Client: The target is an alpha-carbonic anhydrase domain-containing protein from Ditrysia, possibly just one domain of it: MENRIVNFNPMRVKPNKTVTDAEQISRLRPSQSPLAISLSRCPQWSSLDTLQFKGYWDNEVNGILLNNGSTAYFTFESEVRPILRGGPLIGEYVFEQMHFHWSVDDFSGCEHLLDGQGYAAECHFVHYNSKYESMEAAVGHPDGLAVVGFLLEAVDVPNPRFDRLVEGFERIKKSEHSVRVTSESLSWMDSDDLQEGNYVTYKGSLTTPPYTECVTWIIYEKPVHIGTEQLGLLRQLEGPDSIPIERNVRPTQRHPPGHSVIYVKQVKSKL

The starting minibinder is: MTLREELFREASRLVRRARRSGDYELLERLFRLFFDAAGLDDDDPEDRADIRELLRIAERLEDDFDDEQRRR

A model of the two together, with the target as the first chain:
């Protein structure tokens, strides 16, 4: 059936400013996540402002790495939290936590698929919109969360930028075990690719229960390399039953009619 | 360049201006316009007409923003 913008003239033309555009836009629909995305079918956006990552890699900031029984889960201990802004985001989003998804092999561990390409793991940096008082309050709103995803490709050579993080994995093998770490555990993603790399963005959901549709997704196209043995330490983390967590990936979800993923081409800054 | 790409380019210029001025209401309207346009097919004549309407809306938003900037 025809996929159209509802007529703006008599009922939808420039409403008074007390009525939000979200309440009047009939075609904006979030999806469930994750998605299989065909990049060639995505509209491209090449003039959007750069994403800004503030405060993620200060070595003075302490954190906790926890095996929560489902994944390795990183949070800061500080009241001063990193901030994400720019790109497809309105306002500032406060970093809450980082966690991982993986599977039994090096090809089925990603939740999002780009052009059918499967990698060994996917890492999520979860943020909540600072206009809400907390993560708990934010999840009740369509603009509540922003999640940045990185695809992890297993390669033979260890990646030294993961060394601090994987040392932590060895200490949290048992469910509910935790270890104090620092923000150096996040340094593996600190690269020029954050400002220069392409990503896809769309309105979607949590990939764990209750699957709430409160997430603006940002998935970087270029995978980050991690050593096969380094990644293997994630597969040794145990669930509550003391059995290794071999898979914690949600299957890809169906695209609803009228829903789109935007392929953002960031412009490289020169000198 | 497709008609949708033209919309994205023109409206993105306004996004940068709105962000610099802190006009979050305008930003919300522009991003919803972008996501609506992303679901339209440039090869479908009715969808192309819808994209043209979105371009007119973006132009009107820019005119309103320009008028507001003059009053500051």
């Amino acid at each position: 059936m025809e996929n159209r913008i509802v007529n703006f003239n008599p009922m939808r033309v420039k409403p008074n400013k007390t009525v939000t555009d979200a309440e009047q836009i009939s075609r904006l629909r979030p999806s469930q996540s994750p998605l299989a995305i065909s990049l060639s079918r995505c509209p491209q956006w090449s003039s959007l402002d750069t994403l800004q990552f503030k405060g993620y890699w200060d070595n003075e900031v302490n954190g906790i790495l926890l095996n929560n029984g489902s994944t390795a889960y990183f949070t800061f201990e500080s009241e001063v939290r990193p901030i994400l802004r720019g790109g497809p985001l309105i306002g500032e989003y406060v970093f809450e936590q980082m966690h991982f998804h993986w599977s039994v092999d090096d090809f089925s561990g990603c939740e999002h698929l780009l052009d059918g390409q499967g990698y060994a793991a996917e890492c999520h940096f979860v943020h909540y919109n600072s206009k809400y008082e907390s993560m708990e309050a934010a999840v009740g709103h369509p603009d509540g969360l922003a999640v940045v995803g990185f695809l992890l490709e297993a390669v033979d050579v260890p990646n030294p930028r993961f060394d601090r993080l994987v040392e932590g994995f060895e200490r949290i093998k048992k469910s509910e075990h935790s270890v104090r770490v620092t923000s150096e555990s996040l340094s593996w993603m600190d690269s020029d690719d954050l400002q220069e790399g392409n990503y896809v963005t769309y309105k979607g959901s949590l990939t764990t229960p209750p699957y709430t549709e409160c997430v603006t997704w940002i998935i970087y196209e270029k995978p980050v390399h991690i050593g096969t043995e380094q990644l293997g330490l994630l597969r040794q983390l145990e669930g509550p039953d003391s059995i290794p967590i071999e898979r914690n990936v949600r299957p890809t979800q169906r695209h609803p009619p009228g829903h789109s993923v935007i392929y953002v081409k960031q412009v490289k800054s020169k000198l | 360049m497709t008609l949708r790409e033209e919309l994205f380019r023109e409206a993105s210029r306004l996004v940068r201006r709105a962000r610099r001025s802190g006009d979050y209401e305008l930003l919300e309207r522009l991003f919803r316009l972008f996501f609506d346009a992303a679901g339209l097919d440039d090869d479908d004549p009715e969808d192309r007409a819808d994209i043209r309407e979105l371009l007119r809306i973006a132009e009107r938003l820019e005119d309103d923003f320009d008028d507001e900037q003059r009053r500051r």

Consultant: Every structure here is computed rather than measured, as is every verdict on whether a mutation strengthens, weakens or maintains binding.

Client: What do Ser12Lys and Ala38Val do to the binder? Ser12, in helix 1, hydrogen-bonds to target Trp45 and Ser47. Ala38, in helix 2, rests against target Ile262 and bonds through its backbone to Ser260.

Consultant: The modelled interface deteriorates sharply, and the variant cannot be placed reliably. Both side chains grow, so crowding is plausible, though either could be responsible. The starting design remains the current lead.

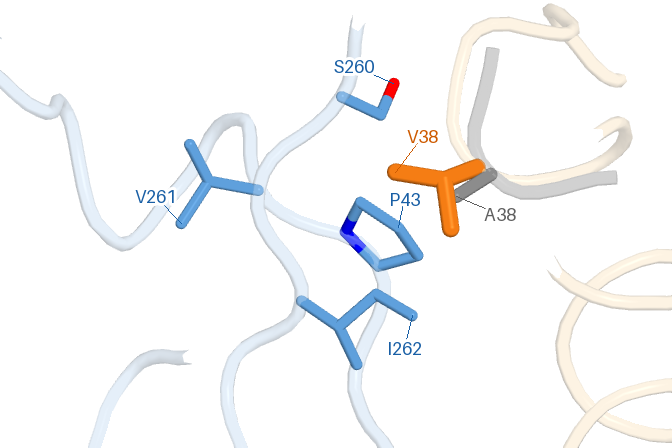
Ala38Val overlaid on the earlier pose near target Pro43, Ser260 and Ile262, with the old side chain gray, the new one orange and target residues blue. In every panel, a dashed line is a polar contact in that particular model; the text follows the consensus of the predictions, so the two can differ.

Client: What about Arg32Asp, Phe34Ala and Asp36Gln in helix 2? Arg32 lies against target Leu28, Asp36 bonds to that residue's backbone, and Phe34 meets target Trp45.

Consultant: This is a far better predicted binder and becomes the current lead. Ala34 still reaches target Trp45, while Asp32 only grazes target Ser26, and Gln36 brushes target Ile25 and Leu28. The binder shifts, and its Phe35 gains a backbone hydrogen bond to target Ser260. Less bulk may let the helix settle, but no single mutation can take the credit.

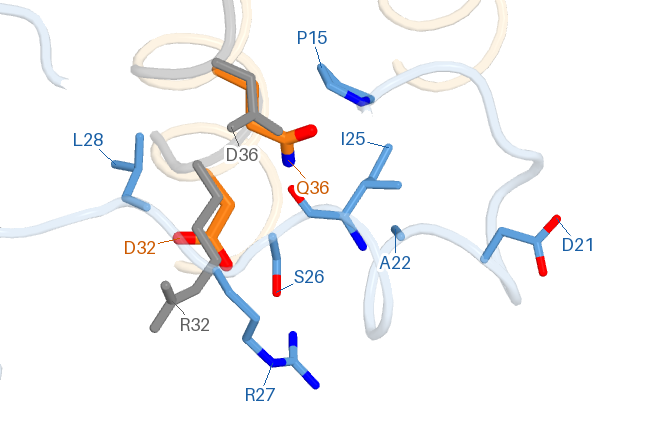
Asp36Gln and Arg32Asp beside target Ile25, Ser26 and Leu28.

Client: And Phe8Asn with Phe35Asn? Binder Phe8 covers target Pro43, Gln44 and Trp45, and Phe35 sits against target Tyr202 and Ile262.

Consultant: The variant is a much poorer predicted binder, with no dependable placement. Small, polar asparagines probably cannot replace the broad nonpolar faces of those rings, although their separate roles are unresolved.

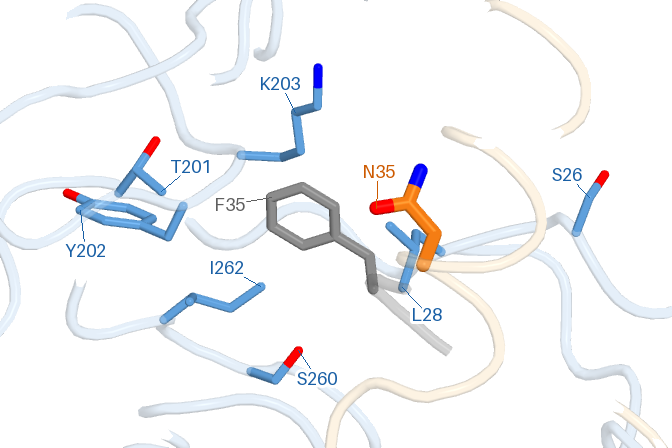
Phe35Asn overlaid on the earlier pose near target Tyr202, Lys203 and Ile262.

Client: How does Asp64Arg fare? Asp64, in binder helix 3, has no lasting contact with the target.

Consultant: Predicted binding is essentially unchanged, so the current lead stands. Arg64 also stays clear of the target, which probably explains why reversing the charge matters little, even though binder Arg16 gains a salt bridge to target Asp49.

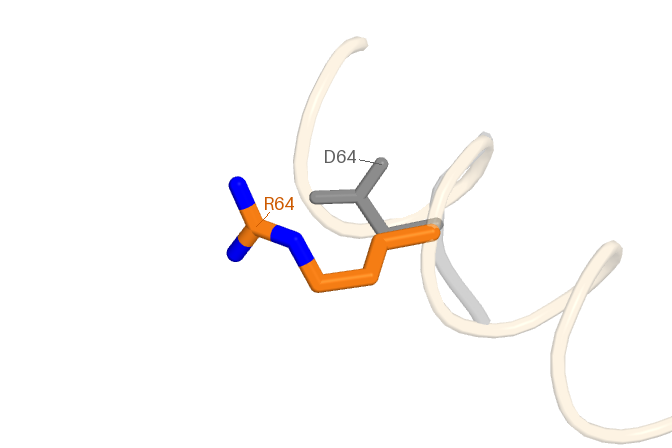
Asp64Arg, with the old binder overlaid on the new pose and no target residue close enough to draw.

Client: What happens with Ser12Gly, at the binder serine that bonds to target Trp45 and Ser47?

Consultant: The modelled interface improves, making this the current lead. Gly12 hardly contacts either residue, and the binder repositions. Room may be worth more here than the serine's hydrogen bonds, which would also fit the earlier setback involving lysine.

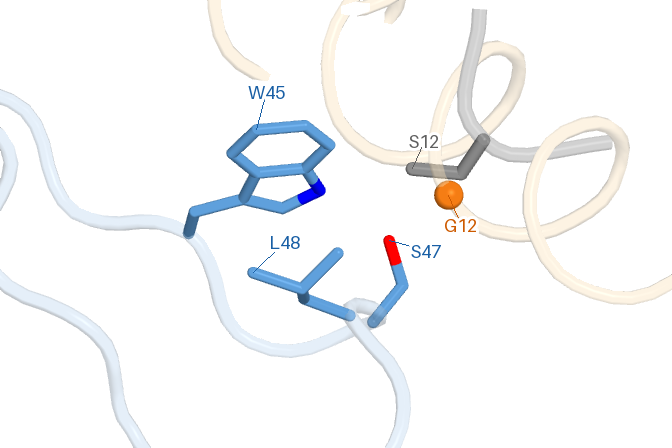
Ser12Gly beside target Trp45, Ser47 and Leu48.

Client: How about Arg9Gln, Leu27Val and Asp32Pro? Binder Arg9 skims target Ser47, Leu27 leans on target Ile90, and Asp32 now has no regular partner.

Consultant: Predicted binding falls steeply, and the mutations are dropped. Gln9 bonds to target Ser46 and Pro32 meets target Ile25, but Val27 scarcely reaches target Ile90, and binder Tyr24 loses target Ile90 and Gly91. The shorter valine may loosen that patch, or proline, which lacks a backbone amide hydrogen, may distort helix 2.

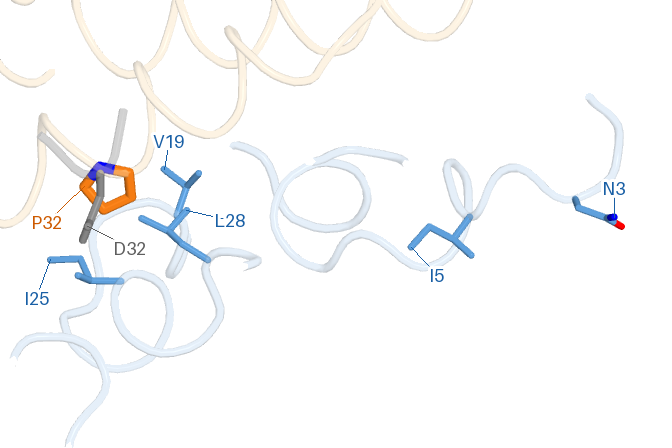
Asp32Pro near target Ile25 and Leu28.

Client: What does Glu53Arg do? Glu53, in binder helix 3, just brushes target Val6.

Consultant: The modelled interface is about as good as before, and the current lead stays. The binder moves and Arg53 finds no consistent partner, suggesting that this position contributes little.

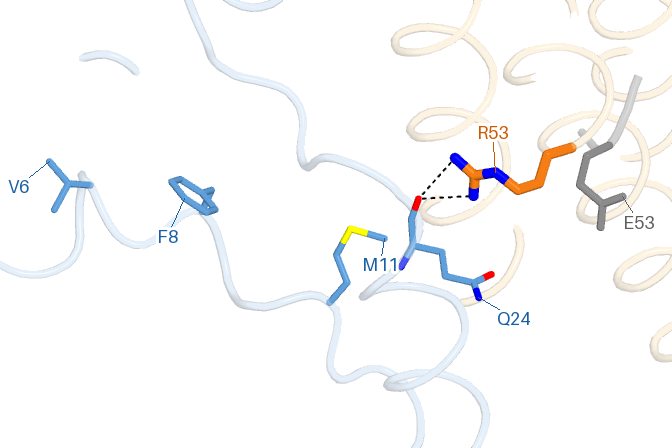
Glu53Arg near target Val6, Phe8 and Met11.

Client: And Phe8Tyr with Leu33Ile? Binder Phe8 contacts target Pro43, Gln44 and Trp45, with backbone bonds to Trp45 and Ser47. Leu33 makes no persistent contact.

Consultant: The result is a better predicted binder, which takes over as the current lead. Tyr8 keeps the backbone bonds and trades target Gln44 for Ile262. As the pose adjusts, binder Val15, Phe35 and Gln36 pick up target Trp45, Lys203 and Ile25, respectively. Tyrosine preserves an aromatic face and is the likelier contributor, but Ile33, though still without a target partner, could alter the binder's own packing.

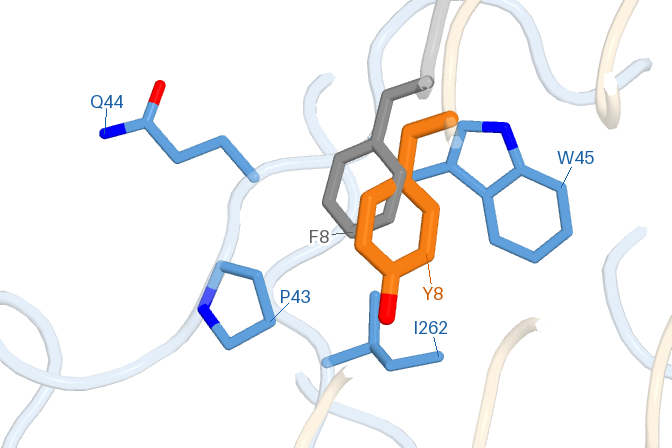
Phe8Tyr among target Pro43, Gln44, Trp45 and Ile262.

Client: What about Val15Ile, Tyr24His and Asp64Arg? Binder Val15 touches target Trp45, Tyr24 covers target Ile90 and Gly91, and Asp64 has no partner.

Consultant: Predicted binding holds level, so none is kept. Ile15 adds target Leu48, His24 retains only target Ile90, and Arg64 remains unengaged. Binder Glu28 gains a salt bridge to target Lys131, while Tyr8 loses target Ile262. Gains and losses may cancel.

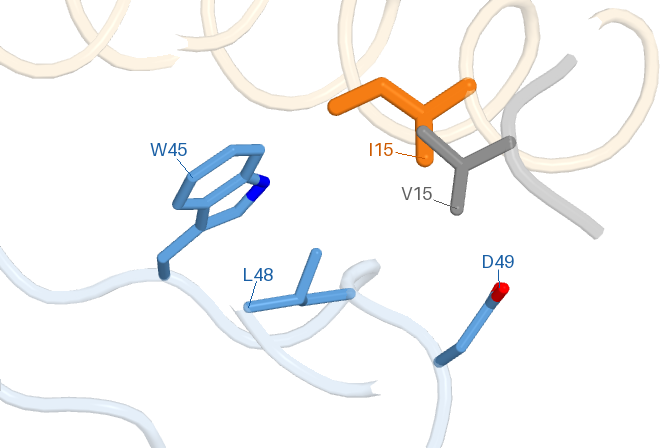
Val15Ile beside target Trp45, Leu48 and Asp49.

Client: How does Arg29Ala turn out? Arg29, in binder helix 2, has no stable target contact.

Consultant: The modelled interface is comparable, leaving the current lead in place. Ala29 grazes target Val6, and binder Gln36 slips off target Ile25 as the pose shifts. The arginine appears dispensable.

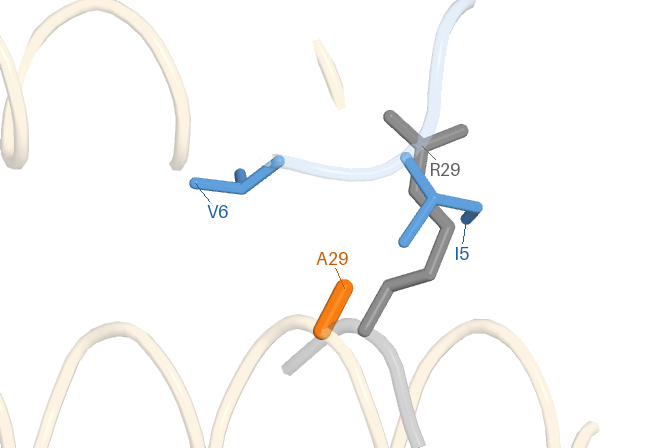
Arg29Ala near target Ile5 and Val6.

Client: What comes of Arg9Gln, Val15Tyr and Ala34Ile? Binder Arg9 lightly touches target Ser47, while Val15 and Ala34 both meet target Trp45.

Consultant: The modelled interface deteriorates greatly, and the variant is set aside. Gln9 has no partner, but Tyr15 adds target Leu48 and hydrogen bonds to Asp49, and Ile34 adds target Ile262. Binder Glu28 and Asp50 also gain partners. However, binder Tyr8 loses target Ile262 and its backbone bonds to Trp45 and Ser47. Extra bulk around the target's tryptophan may push helix 1 out of position, outweighing the new contacts.

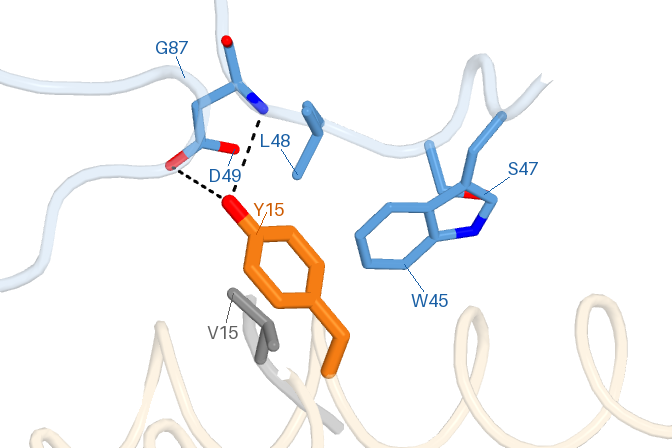
Val15Tyr beside target Trp45, Leu48 and Asp49.

Client: And Asp64Arg alone on this lead, where binder Asp64 still has no target partner?

Consultant: It makes no appreciable difference to predicted binding and is not adopted. The pose shifts and binder Ala38 gains a backbone bond to target Ser260, but Arg64 itself again seems too remote to matter.

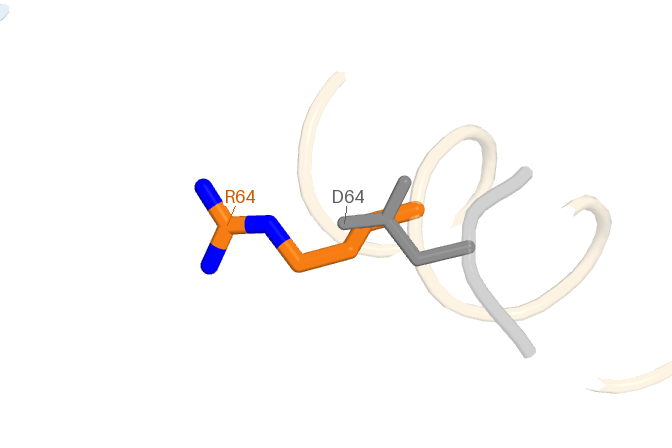
Asp64Arg, with no target residue near enough to be shown.

Client: What about Gly12Ser, Gln36Glu and Asp50Glu? Binder Gly12 skims target Trp45 and Ser47. Gln36 lies against target Ile25 and Ser26, bonding to the Ile25 backbone, and Asp50 has no partner.

Consultant: This is a poorer predicted binder, so the current lead stays. Ser12 recovers its hydrogen bonds, but binder Tyr8, while gaining target Gln44, loses Pro43, Ile262 and the Ser47 bond. Neither glutamate holds a target contact. The result fits a preference for glycine at binder position 12, though losing the glutamine's hydrogen-bond donor could also contribute.

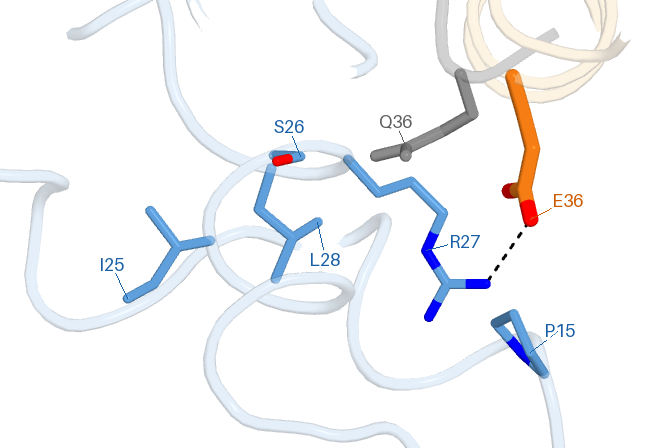
Gln36Glu near target Ile25, Ser26 and Leu28.

Client: How do Arg16Tyr and Leu54Asp fare? Binder Arg16 bonds to the backbone of target Ser47 and lies against Asp49. Leu54, in helix 3, touches target Ile25.

Consultant: Predicted binding weakens, and both are discarded. Tyr16 hardly reaches target Asp49, and Asp54 loses its contact. Binder Tyr8, Phe35 and Gln36 lose target Ile262, Tyr202 and Ile25, respectively. Removing a positive charge beside an aspartate could hurt, as could placing a negative one at a nonpolar contact.

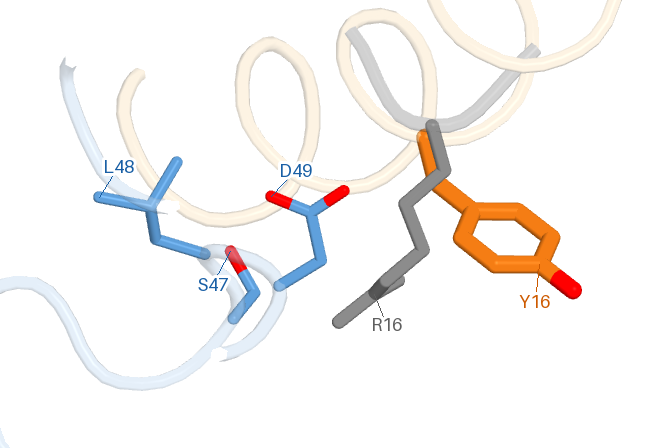
Arg16Tyr beside target Ser47, Leu48 and Asp49.

Client: And Arg9Asp with Glu28Asp? Binder Arg9 grazes target Ser47, while Glu28 rests on target Ile90, close to the similarly charged Asp143.

Consultant: The modelled interface neither improves nor deteriorates, and the current lead is retained. Asp9 still grazes target Ser47, Asp28 only brushes target Ile90, and binder Gln36 no longer packs against target Ile25. Reduced repulsion may offset the lost packing.

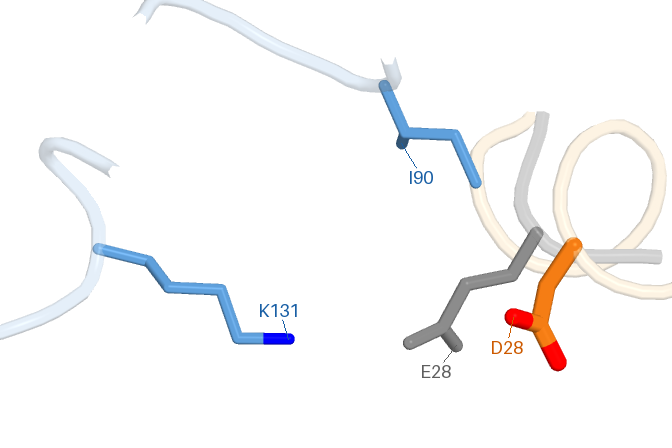
Glu28Asp near target Ile90 and Lys131.

Client: What does Gly39Asn do? Binder Gly39 shares a backbone hydrogen bond with target His259.

Consultant: Predicted binding stays much the same, so it is not carried forward. Asn39 instead touches target Gly258 and bonds to its backbone, while binder Tyr8 loses target Ile262, and Phe35 loses target Thr201 and Lys203. The new bond may simply compensate.

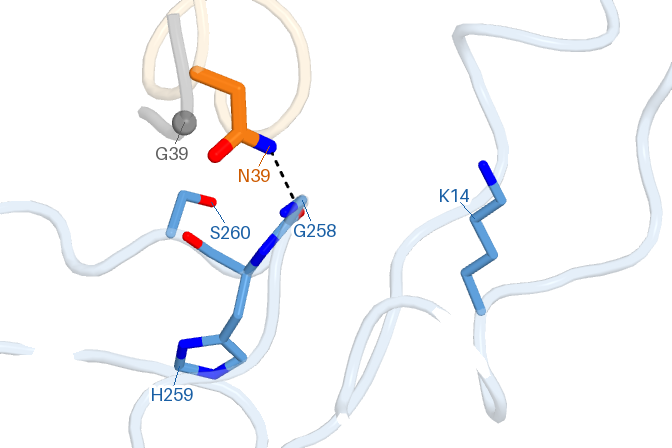
Gly39Asn beside target Gly258, His259 and Ser260.

Client: What about Asp50Glu alone? Asp50, in binder helix 3, has no enduring target contact.

Consultant: The variant is an equivalent predicted binder and is not kept. Glu50 also lacks a partner, and binder Gln36 slips off target Ile25. This suggests that the earlier decline involving Asp50Glu owes more to Gly12Ser or Gln36Glu.

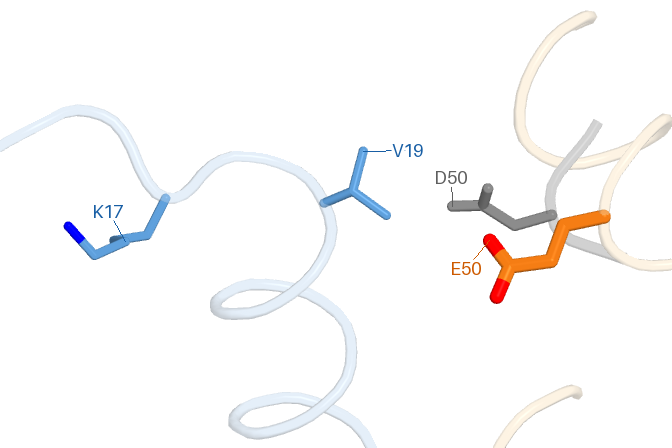
Asp50Glu near target Lys17 and Val19.

Client: Which design comes out best overall?

Consultant: The one carrying Phe8Tyr, Ser12Gly, Arg32Asp, Leu33Ile, Phe34Ala and Gln36 in place of the original aspartate. It is a far better predicted binder than the start, with a confidently modelled interface: MTLREELYREAGRLVRRARRSGDYELLERLFDIAFQAAGLDDDDPEDRADIRELLRIAERLEDDFDDEQRRR

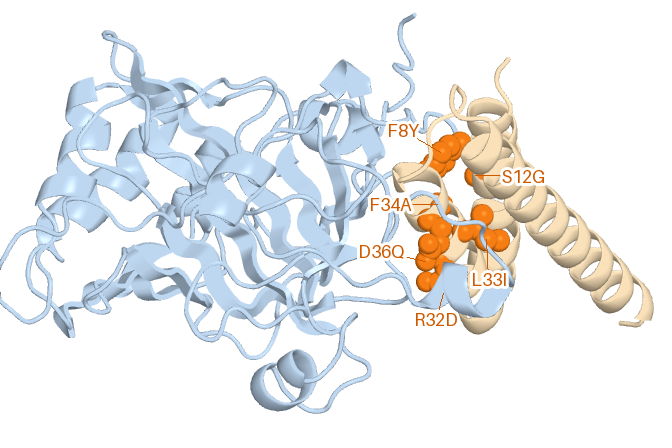
The final complex, with the target pale blue, the binder pale orange and side chains that differ from the start as orange spheres.

Client: So what does this target want from a binder?

Consultant: The predictions favor aromatic side chains at the center. Binder Tyr8 covers target Pro43, Trp45 and Ile262, and Phe35 spans target Thr201 to Lys203 and Ile262. Binder Phe31, never varied here, fits against target Trp45, Leu48, Pro88 and Ile90. Near the target's tryptophan, the predictions favor restraint: glycine at binder position 12, alanine at 34 and a modest aliphatic residue at 15.

Around the edge, the favored design keeps Arg16 and the unvaried Arg19 by target Asp49, Tyr24 and Leu27 on target Ile90, and Gln36 and Leu54 at target Ile25. Binder positions 29, 50, 53 and 64 tolerate the substitutions tried.

The things to avoid come from combined mutations, so each is tentative: small polar residues at binder positions 8 and 35, bulk at 12, 15, 34 or 38, proline within helix 2, and acids at 36 or 54. Additional contacts bring no predicted benefit when they come at the cost of the central fit.